Side-chain changes in a minibinder against elongation factor P-like protein YeiP

The target is elongation factor P-like protein YeiP from Gammaproteobacteria.

Target sequence: MCFADVRTGLKVEERFKGDDILDTITLTRRSVTFSYVDGDEYIFMDDEDYTPYIFKKDQIEDELLFIPEGGIPGMQVLTMDSAVLALELPQTVDLDIVDTTPGIKGASASARTKPATLTTGLVIQVPEYLSSGERIRIHVAERRYMGRAD

Starting binder sequence: QDYYLAVEPEPYYEPSGDRLVFTAEIVLYRRGGRPRRFAVSLEERDVKPGSRDLFERFRRRAARIFRRIADILLERLRRR

Predicted starting complex, target first:
């Protein structure tokens, strides 16, 4: 979607700033740790002051594909003032493969891949030599196998 | 109508090859005042170009964040 303002015509490049007037807002990141689930609410606690940040399941469905029971390190919450905007994941996470076809020794010569299901239900493409039970490192944004986590 | 959220048509890959950027303009309309304009950019770092799925996930996530920001800004203006 594109918006054009014929009066100014050319550009709007202002960013949110400090918040002592309505036209400025500060975006802040806080480190958090997953705490618990209550129904469809997922509660994360601020690592420093223990402020709870609450997300509905449908707000973080994509993120939950990378968060096994017990959580992961390195999560942050993006806030504007006290309002929660988003849950931010670390660049990489380590997860276990729970289902894939048996590994094929030497299969990487062709660089072919196969689907693997991880503990969280996430499905990604992995090299054909991997087997169920292996722990792997994943690039979160790309959903890409990066290597064994060993 | 209380606001328009105008986003660029697509996220773009920065020429350096190391990030995706998505930019929105939030235009808030106020009774008795001139429109207030805000520009917001979000980025995804350390990504390679060319994955349609990555672009669509980033666009969808960024759009939700932009809409949330617009709602918060509008609520603030209404309380004044």
């Amino acid at each position: 979607m594109c918006f054009a303002d014929v009066r100014t015509g050319l550009k709007v490049e202002e960013r949110f700033k400090g918040d002592d007037i309505l036209d400025t807002i500060t975006l802040t990141r806080r480190s958090v740790t997953f705490s618990y689930v209550d129904g469809d609410e997922y509660i994360f606690m601020d690592d420093e002051d223990y402020t709870p940040y609450i997300f509905k399941k449908d707000q973080i469905e994509d993120e939950l594909l990378f968060i096994p029971e017990g959580g992961i390190p390195g999560m942050q919450v993006l806030t504007m003032d006290s309002a929660v905007l988003a849950l931010e994941l670390p660049q990489t996470v380590d997860l276990d493969i729970v289902d894939t076809t048996p590994g094929i020794k030497g299969a990487s010569a062709s660089a072919r891949t196969k689907p693997a299901t991880l503990t969280t239900g996430l499905v990604i493409q992995v090299p054909e030599y991997l087997s169920s039970g292996e722990r792997i490192r994943i690039h979160v944004a790309e959903r890409r196998y990066m290597g064994r986590a060993d | 109508q209380d606001y328009y959220l105008a986003v660029e048509p697509e996220p773009y890959y920065e020429p350096s090859g190391d990030r995706l950027v998505f930019t929105a303009e939030i235009v808030l309309y106020r009774r008795g005042g001139r429109p207030r304009r805000f520009a917001v950019s979000l980025e995804e770092r350390d990504v390679k170009p060319g994955s349609r799925d990555l672009f669509e996930r980033f666009r969808r996530r960024a759009a939700r964040i932009f809409r949330r920001i617009a709602d918060i800004l509008l609520e603030r203006l209404r309380r004044r």

All structures and binding outcomes described here are computed predictions, not measurements.

Trial 1, L28I+A39Q+I72L, is predicted to bind better than the starting design and becomes the running best. In the binder's helix, L72 rests against target M80 and A83 just as isoleucine did. Binder position 28 makes no stable contact, and Q39, in the third strand, only grazes target L22 and D23. The binder shifts, however, gaining a backbone hydrogen bond from R37 to target D23, packing of V40 against target I25, and a hydrogen bond from Y29 to target E14. This broader interface may explain the gain.

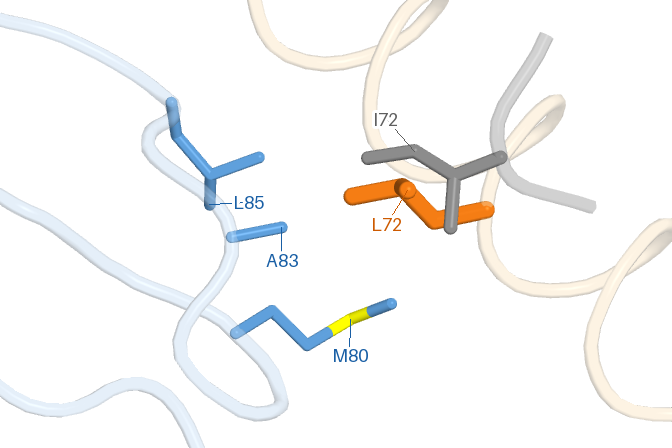
I72L beside target M80, A83 and L85, with the old side chain gray, the new one orange and target residues blue. These views use one predicted model apiece and draw its polar contacts as dashes; the text goes by what most predictions agree on, which may be fewer bonds.

Trial 2, Y4W+P9D+R76T, is about level with the running best by the score and is not kept. In the binder's first strand, W4 lies against target V12, whereas tyrosine met target V6 and R7; position 9 stays out of contact. Binder T76 gives up the salt bridge to target D81, which suggests that this charge pair is dispensable or its loss is offset.

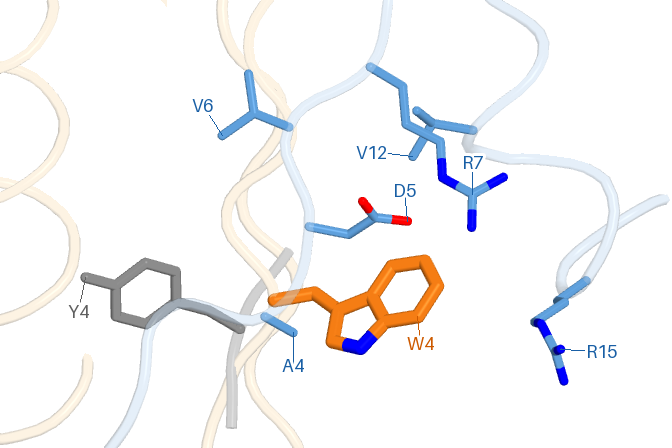
Y4W with target V6, R7 and V12.

Trial 3, A6Q+K48V+L54V+I69V, leaves predicted binding essentially unchanged and is set aside. Binder V69 still covers target M80 and L85, V54 meets target A141 and E142, and Q6 has no stable partner. Binder V48 contacts target E142 without the earlier backbone hydrogen bond. As the binder moves, Q39 pairs with the target backbone at D23 and I25 while D46 loses its bond to target H139, so gains and losses may cancel.

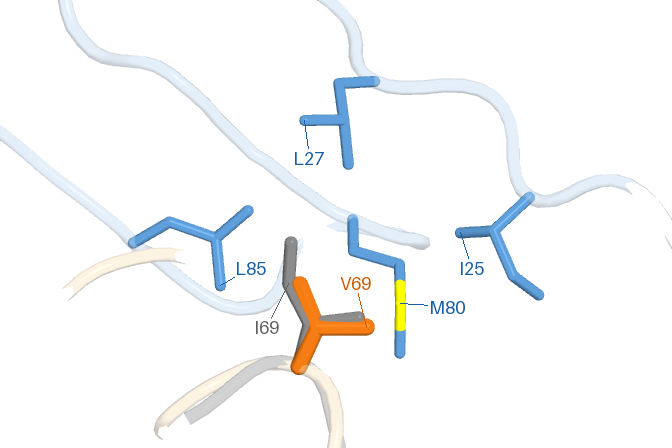
I69V among target I25, L27, M80 and L85.

Trial 4, P9V+E14V+L54A, gives a better predicted binder, and all three changes are carried forward. Binder helix position 54 moves from target A141 to E142, while binder positions 9 and 14 have no stable contact before or after. The first strand nevertheless gains a backbone hydrogen bond from Y3 to target V6 and packing of Y4 against target F3. Proline lacks a backbone NH, so its removal may help this strand pair, although the change is not tested alone.

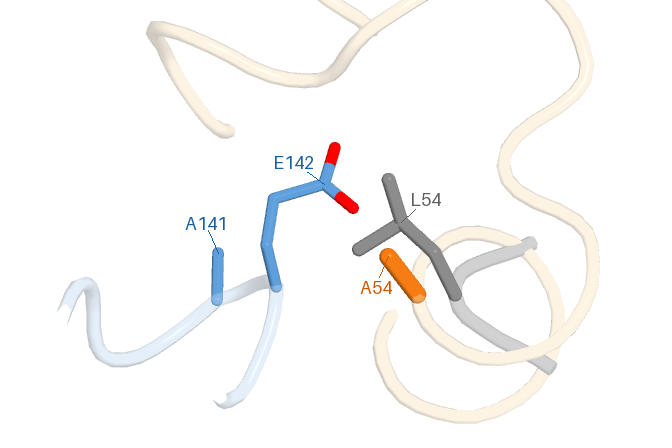
L54A next to target A141 and E142.

Trial 5, R36Y+R45Y+R68A, is predicted to bind worse than the running best and is dropped. Binder Y36 trades a salt bridge with target D23 for packing against target D20 and L22. Binder A68 scarcely reaches target L85, on which the long arginine rested, and position 45 remains peripheral. The binder shifts and loses the first-strand contacts with target V6 and F3, so several losses could contribute.

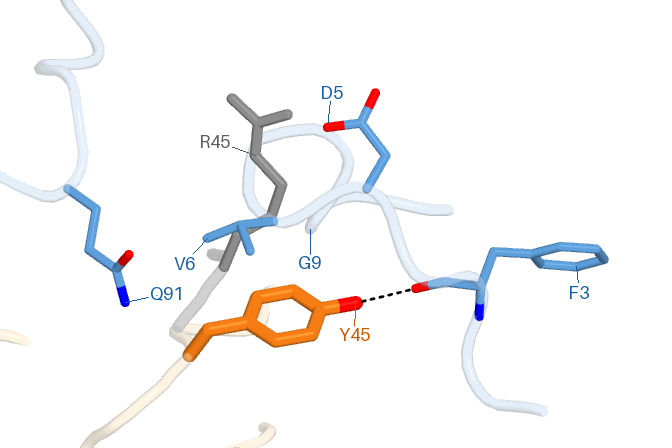
R45Y with target F3, D5, V6 and Q91.

Trial 6, L5H+R37N+R64S, is inferior by the score and is not kept. Binder L5 and R37 made backbone hydrogen bonds to target A4 and D23, respectively; their replacements only brush the target in an altered pose. Binder R64 had little contact to lose. Since side chains do not form these bonds themselves, the effect is probably indirect, perhaps through weaker strand preference.

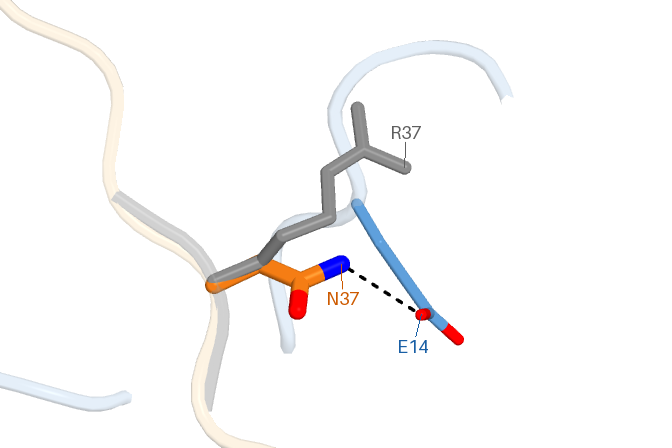
R37N near target E14, with the old binder overlaid on the new pose.

Trial 7, L5T+L42Y+L72V, yields a poorer predicted binder, and the running best stands. Binder Y42 gains packing against target L10 and L78, but T5 loses the backbone bond to target A4, and the shorter V72 keeps target M80 while losing A83. Binder R37 now pairs with the backbone of target R15. The new contacts apparently do not repay the displacement of the first strand.

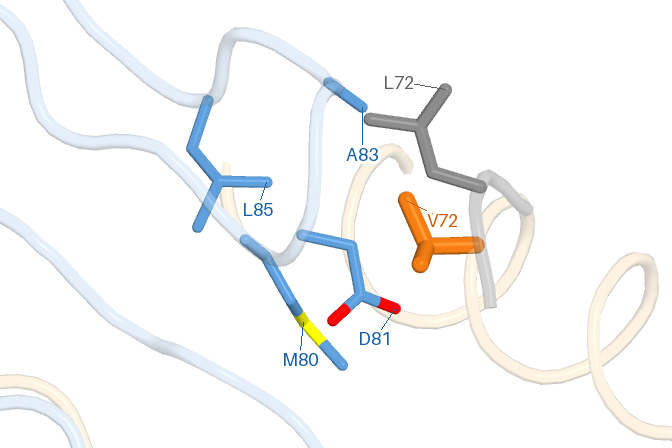
L72V beside target M80, D81, A83 and L85.

In trial 8, A6R+R45P+V47L+S51A, the design is predicted to bind worse and is discarded. Binder A6 sat against target M1 and F3, whereas R6 merely grazes target V12. Binder A51 replaces a hydrogen bond to target E142 with packing, L47 stays marginal, and P45 has no stable contact. The pose moves and binder Y3 leaves target V6. Either the bulky arginine or a proline within the third strand could be responsible.

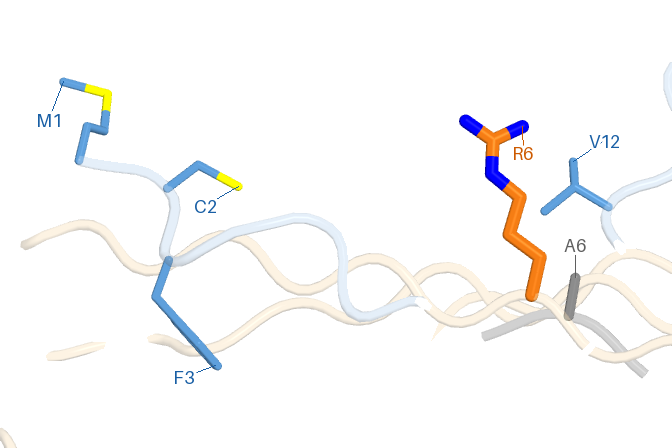
A6R with target M1, C2, F3 and V12.

Trial 9, V27G+V40K+L73A, is inferior to the running best by the score and is not adopted. Binder G27 loses the packing against target M1 and F3, and A73 hardly reaches target M80. Binder K40 hydrogen-bonds to the backbone of target I25 but no longer covers target L27. The binder also shifts. Each change strips nonpolar contact from a hydrophobic part of the target, a likely shared cause.

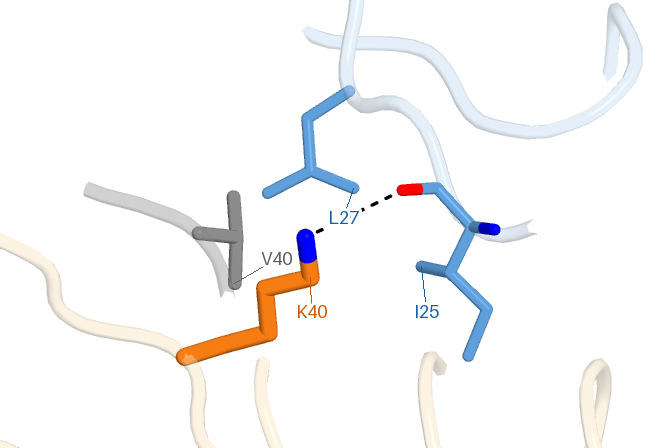
V40K beside target I25 and L27.

Trial 10, Q39A+R57Q+R64Y, is predicted to bind far worse and is dropped. Binder R57 hydrogen-bonded to the backbone of target A141 and lay against target R143 despite their like charges; the shorter Q57 only skims both. Binder A39 gains backbone bonds to target D23 and I25, Y64 stays marginal, and Y3 loses target V6. Removal of the arginine is a plausible cause, though it is not isolated.

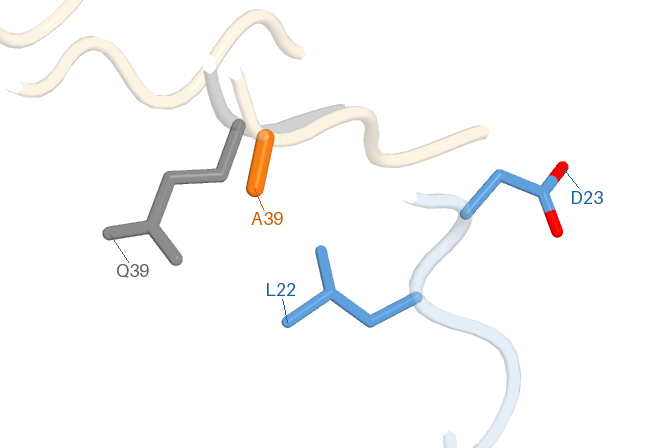
Q39A next to target L22 and D23.

Trial 11, Y3R+V47D+R61K+R76K, produces a poorer predicted binder and is not kept. Binder R3 loses both the packing and the backbone bond with target V6, and neighboring Y4 loses contacts too. In the shifted pose, binder K61 leaves target E63 and L87 for a salt bridge with target E88, close to the like charge of target R29. Binder D47 gains a hydrogen bond to target H139, and K76 still pairs with target D81. Release of the first strand may outweigh the new polar contacts.

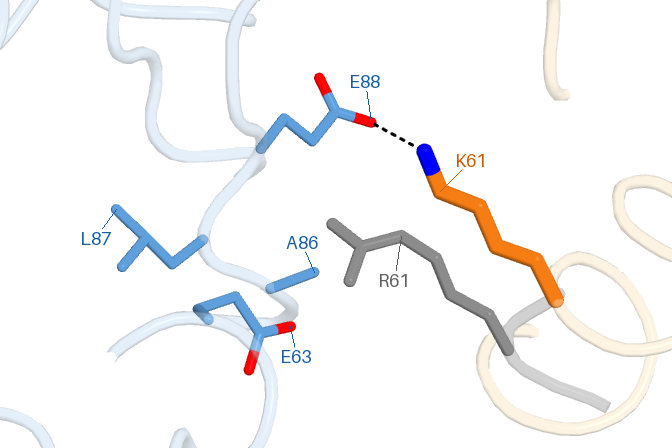
R61K with target E63, A86, L87 and E88.

Trial 12, L5F+E8L+Y29K+L74F, is inferior by the score, leaving the running best in place. The ring of binder Y29 lay against target F3, E14 and F16, and lysine holds none of them. Binder F5 reaches target F16 but loses the backbone bond to target A4, while L8 loosens from target M1 and F74 leaves target V6. The cost seems spread across the contacts around the target's N-terminal segment.

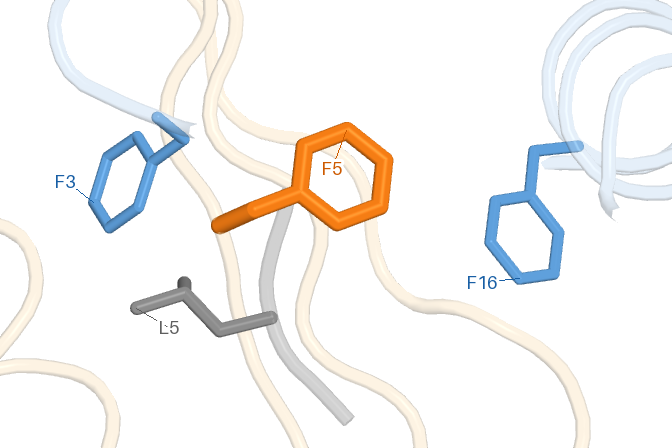
L5F near target F3 and F16, with the old binder overlaid on the new pose.

Trial 13, Y29Q+A54D+R57A+R68K, is predicted to bind worse and is set aside. Binder Q29 loses the aromatic packing, A57 loses target A141 and R143, and D54 places a negative charge beside target E142, where repulsion is likely. Binder K68 keeps target L85 and bonds to the backbone of target V84. The shifted binder gains backbone pairing along its third strand, which apparently cannot make up for these losses and those along its first.

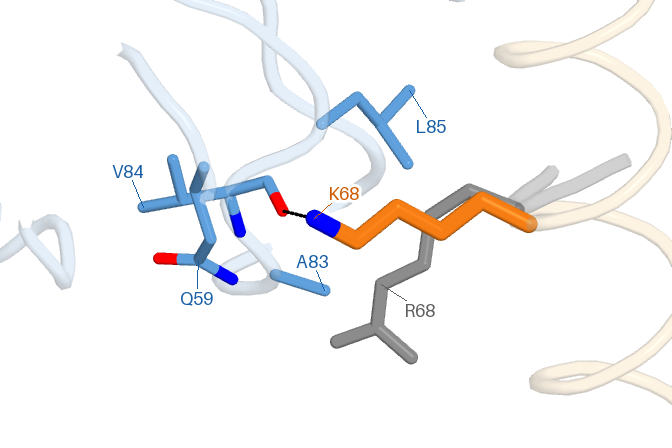
R68K with target Q59, V84 and L85.

Trial 14, Y12R+S51A+R61K+R68L, is superior by the score and becomes the running best. Binder L68 offers target L85 a wholly nonpolar partner, and the helix gains packing of I65, I69 and L73 against target L78, L27 and I25, respectively. Here binder K61 preserves the salt bridge to target E63 and the hydrogen bond to the backbone of target L87. Binder A51 rests against target E142, and R12 makes no stable contact. Closer seating of the helix probably explains the gain, but no single change can be credited.

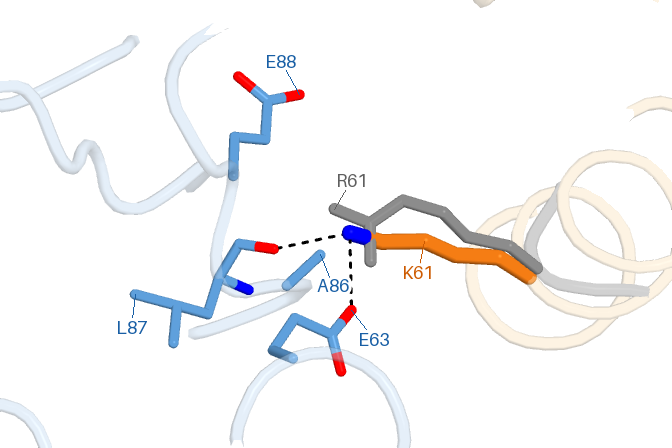
R61K beside target E63, L87 and E88.

Trial 15, Y4G+Y13S+A63M, is a poorer predicted binder than the new running best and is dropped. Binder Y4 spanned target F3, A4, D5 and V12, and glycine retains none of that packing. The pose shifts, separating binder D2 from target R7 and binder Y3 from target V6. Because binder positions 13 and 63 have no stable contact in either form, the missing ring and more flexible backbone at position 4 are the likeliest causes.

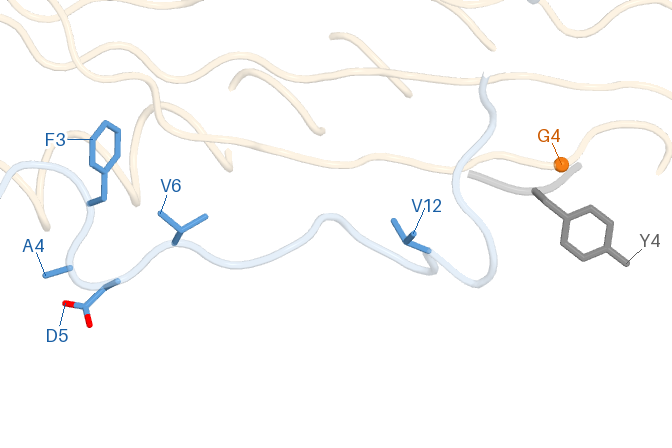
Y4G with target F3, A4, D5, V6 and V12.

Trial 16, D2P+A6R+D18G+V47L, is predicted to bind about as well as the running best and is not adopted. Binder P2 loses a salt bridge to target R7 but also removes a like charge near target D5, effects that may cancel. Binder R6 keeps contact with target F3, while G18 and L47 contribute little or no contact. Binder Y3 loses target V6 without evident cost. The tolerance of A6R and V47L here makes R45P a stronger suspect in trial 8.

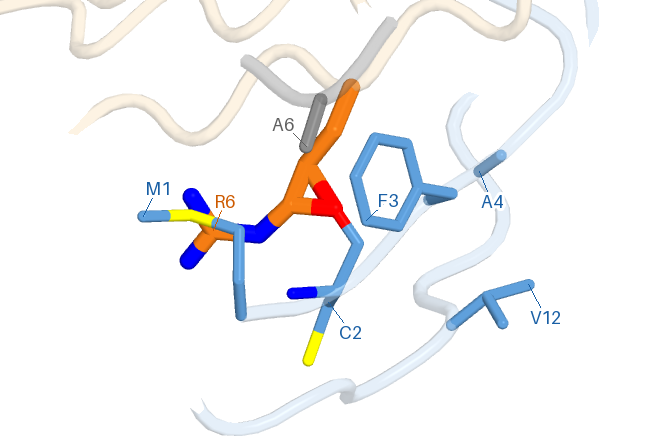
A6R beside target M1, F3, A4 and V12.

Trial 17, E8L+P35I+L72D+L73Y, is inferior by the score and is discarded. Binder I35 adds a backbone bond to target I21 and Y73 a hydrogen bond to target D23, while L8 loses target M1. Binder D72 still meets target M80 and A83, but a carboxylate probably pays a desolvation penalty on this nonpolar patch. Lost packing of binder V40 against target I25 and binder I69 against target L27 may add to the cost.

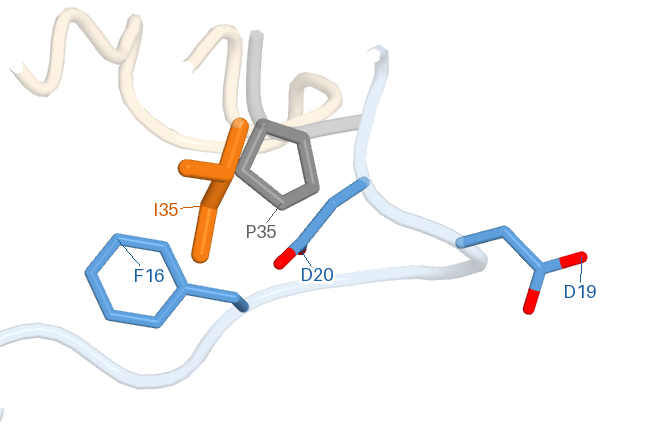
P35I near target F16, D19 and D20.

Trial 18, Y4E+L5E+R34D+R57E, gives a far poorer predicted binder and is not kept. Binder E4 and E5 lose the first strand's packing and its bond to target A4, and D34 leaves target I21. Binder E57 forms a salt bridge with target R143 but gives up the bond to target A141 and approaches the like charge of target D62. The binder shifts, and so much added negative charge probably suits this acidic target poorly.

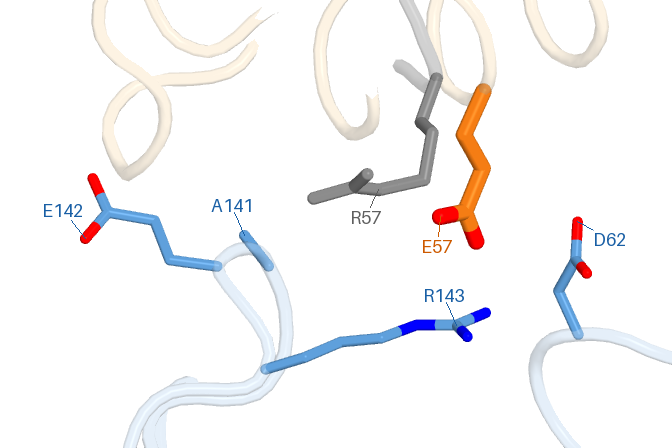
R57E among target D62, A141, E142 and R143.

Trial 19, P35M+I65M+R76H, is predicted to bind far worse and is dropped. Binder M65 keeps target L78 and A86 but loses L85, and nearby binder I69 loses target L27. Binder H76 touches target D81 without a salt bridge, while M35 keeps target F16 and adds D20. Since trial 2 tolerates losing that bridge, looser helix packing or a more flexible loop may matter more. The contacts do not fully explain the size of the drop.

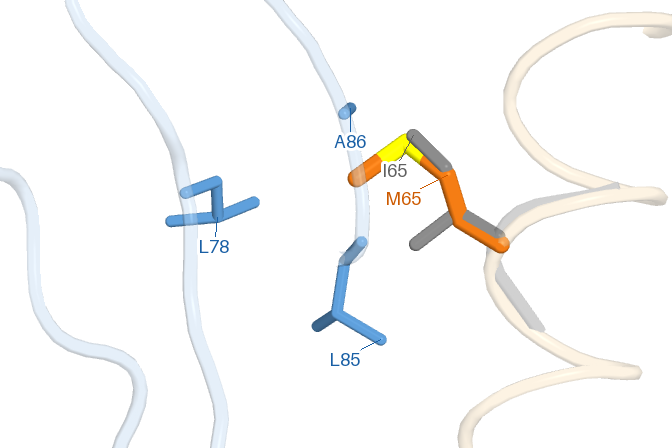
I65M beside target L78, L85 and A86.

The best design overall is that of trial 14, which is predicted to bind far better than the start and has a confidently modelled interface. It combines the changes of trials 1, 4 and 14: P9V+Y12R+E14V+L28I+A39Q+S51A+L54A+R61K+R68L+I72L.

Final binder sequence: QDYYLAVEVEPRYVPSGDRLVFTAEIVIYRRGGRPRRFQVSLEERDVKPGARDAFERFRRKAARIFRLIADLLLERLRRR

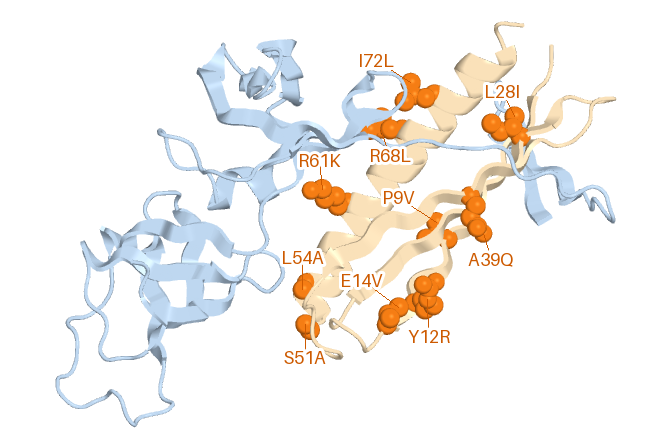
The final complex, with the target pale blue, the binder pale orange and side chains that differ from the start as orange spheres.

The predictions favor a binder that combines a hydrophobic helix face with strands paired to the target's backbone, although every trial bundles changes, so single-position preferences remain inferences. On the helix, binder I65, L68, I69, L72 and L73 cover target I25, L27, L78, M80, A83, L85 and A86. Branched aliphatic side chains suit this surface. Valine appears tolerated at binder position 69, whereas methionine at 65, valine or aspartate at 72, and alanine or tyrosine at 73 occur only in poorer predicted binders.

Along the strands, the predictions favor aromatic residues at binder positions 3, 4 and 29 and nonpolar ones at 5, 27 and 40. Binder Y3, L5 and R37 pair with the backbone of target V6, A4 and D23, respectively, while binder Y4, V27 and Y29 gather around target F3. At the polar edge, the favored binder residues are arginine at 57, reaching the backbone of target A141, a positive side chain at 61, facing target E63, and a small uncharged one at 54, beside target E142.

The changes to avoid are those that put charge on the hydrophobic patches, acidic residues beside target carboxylates, or glycine or proline in the contacting strands. Extra hydrogen bonds do not improve predicted binding in the trials that also give up much of this nonpolar packing.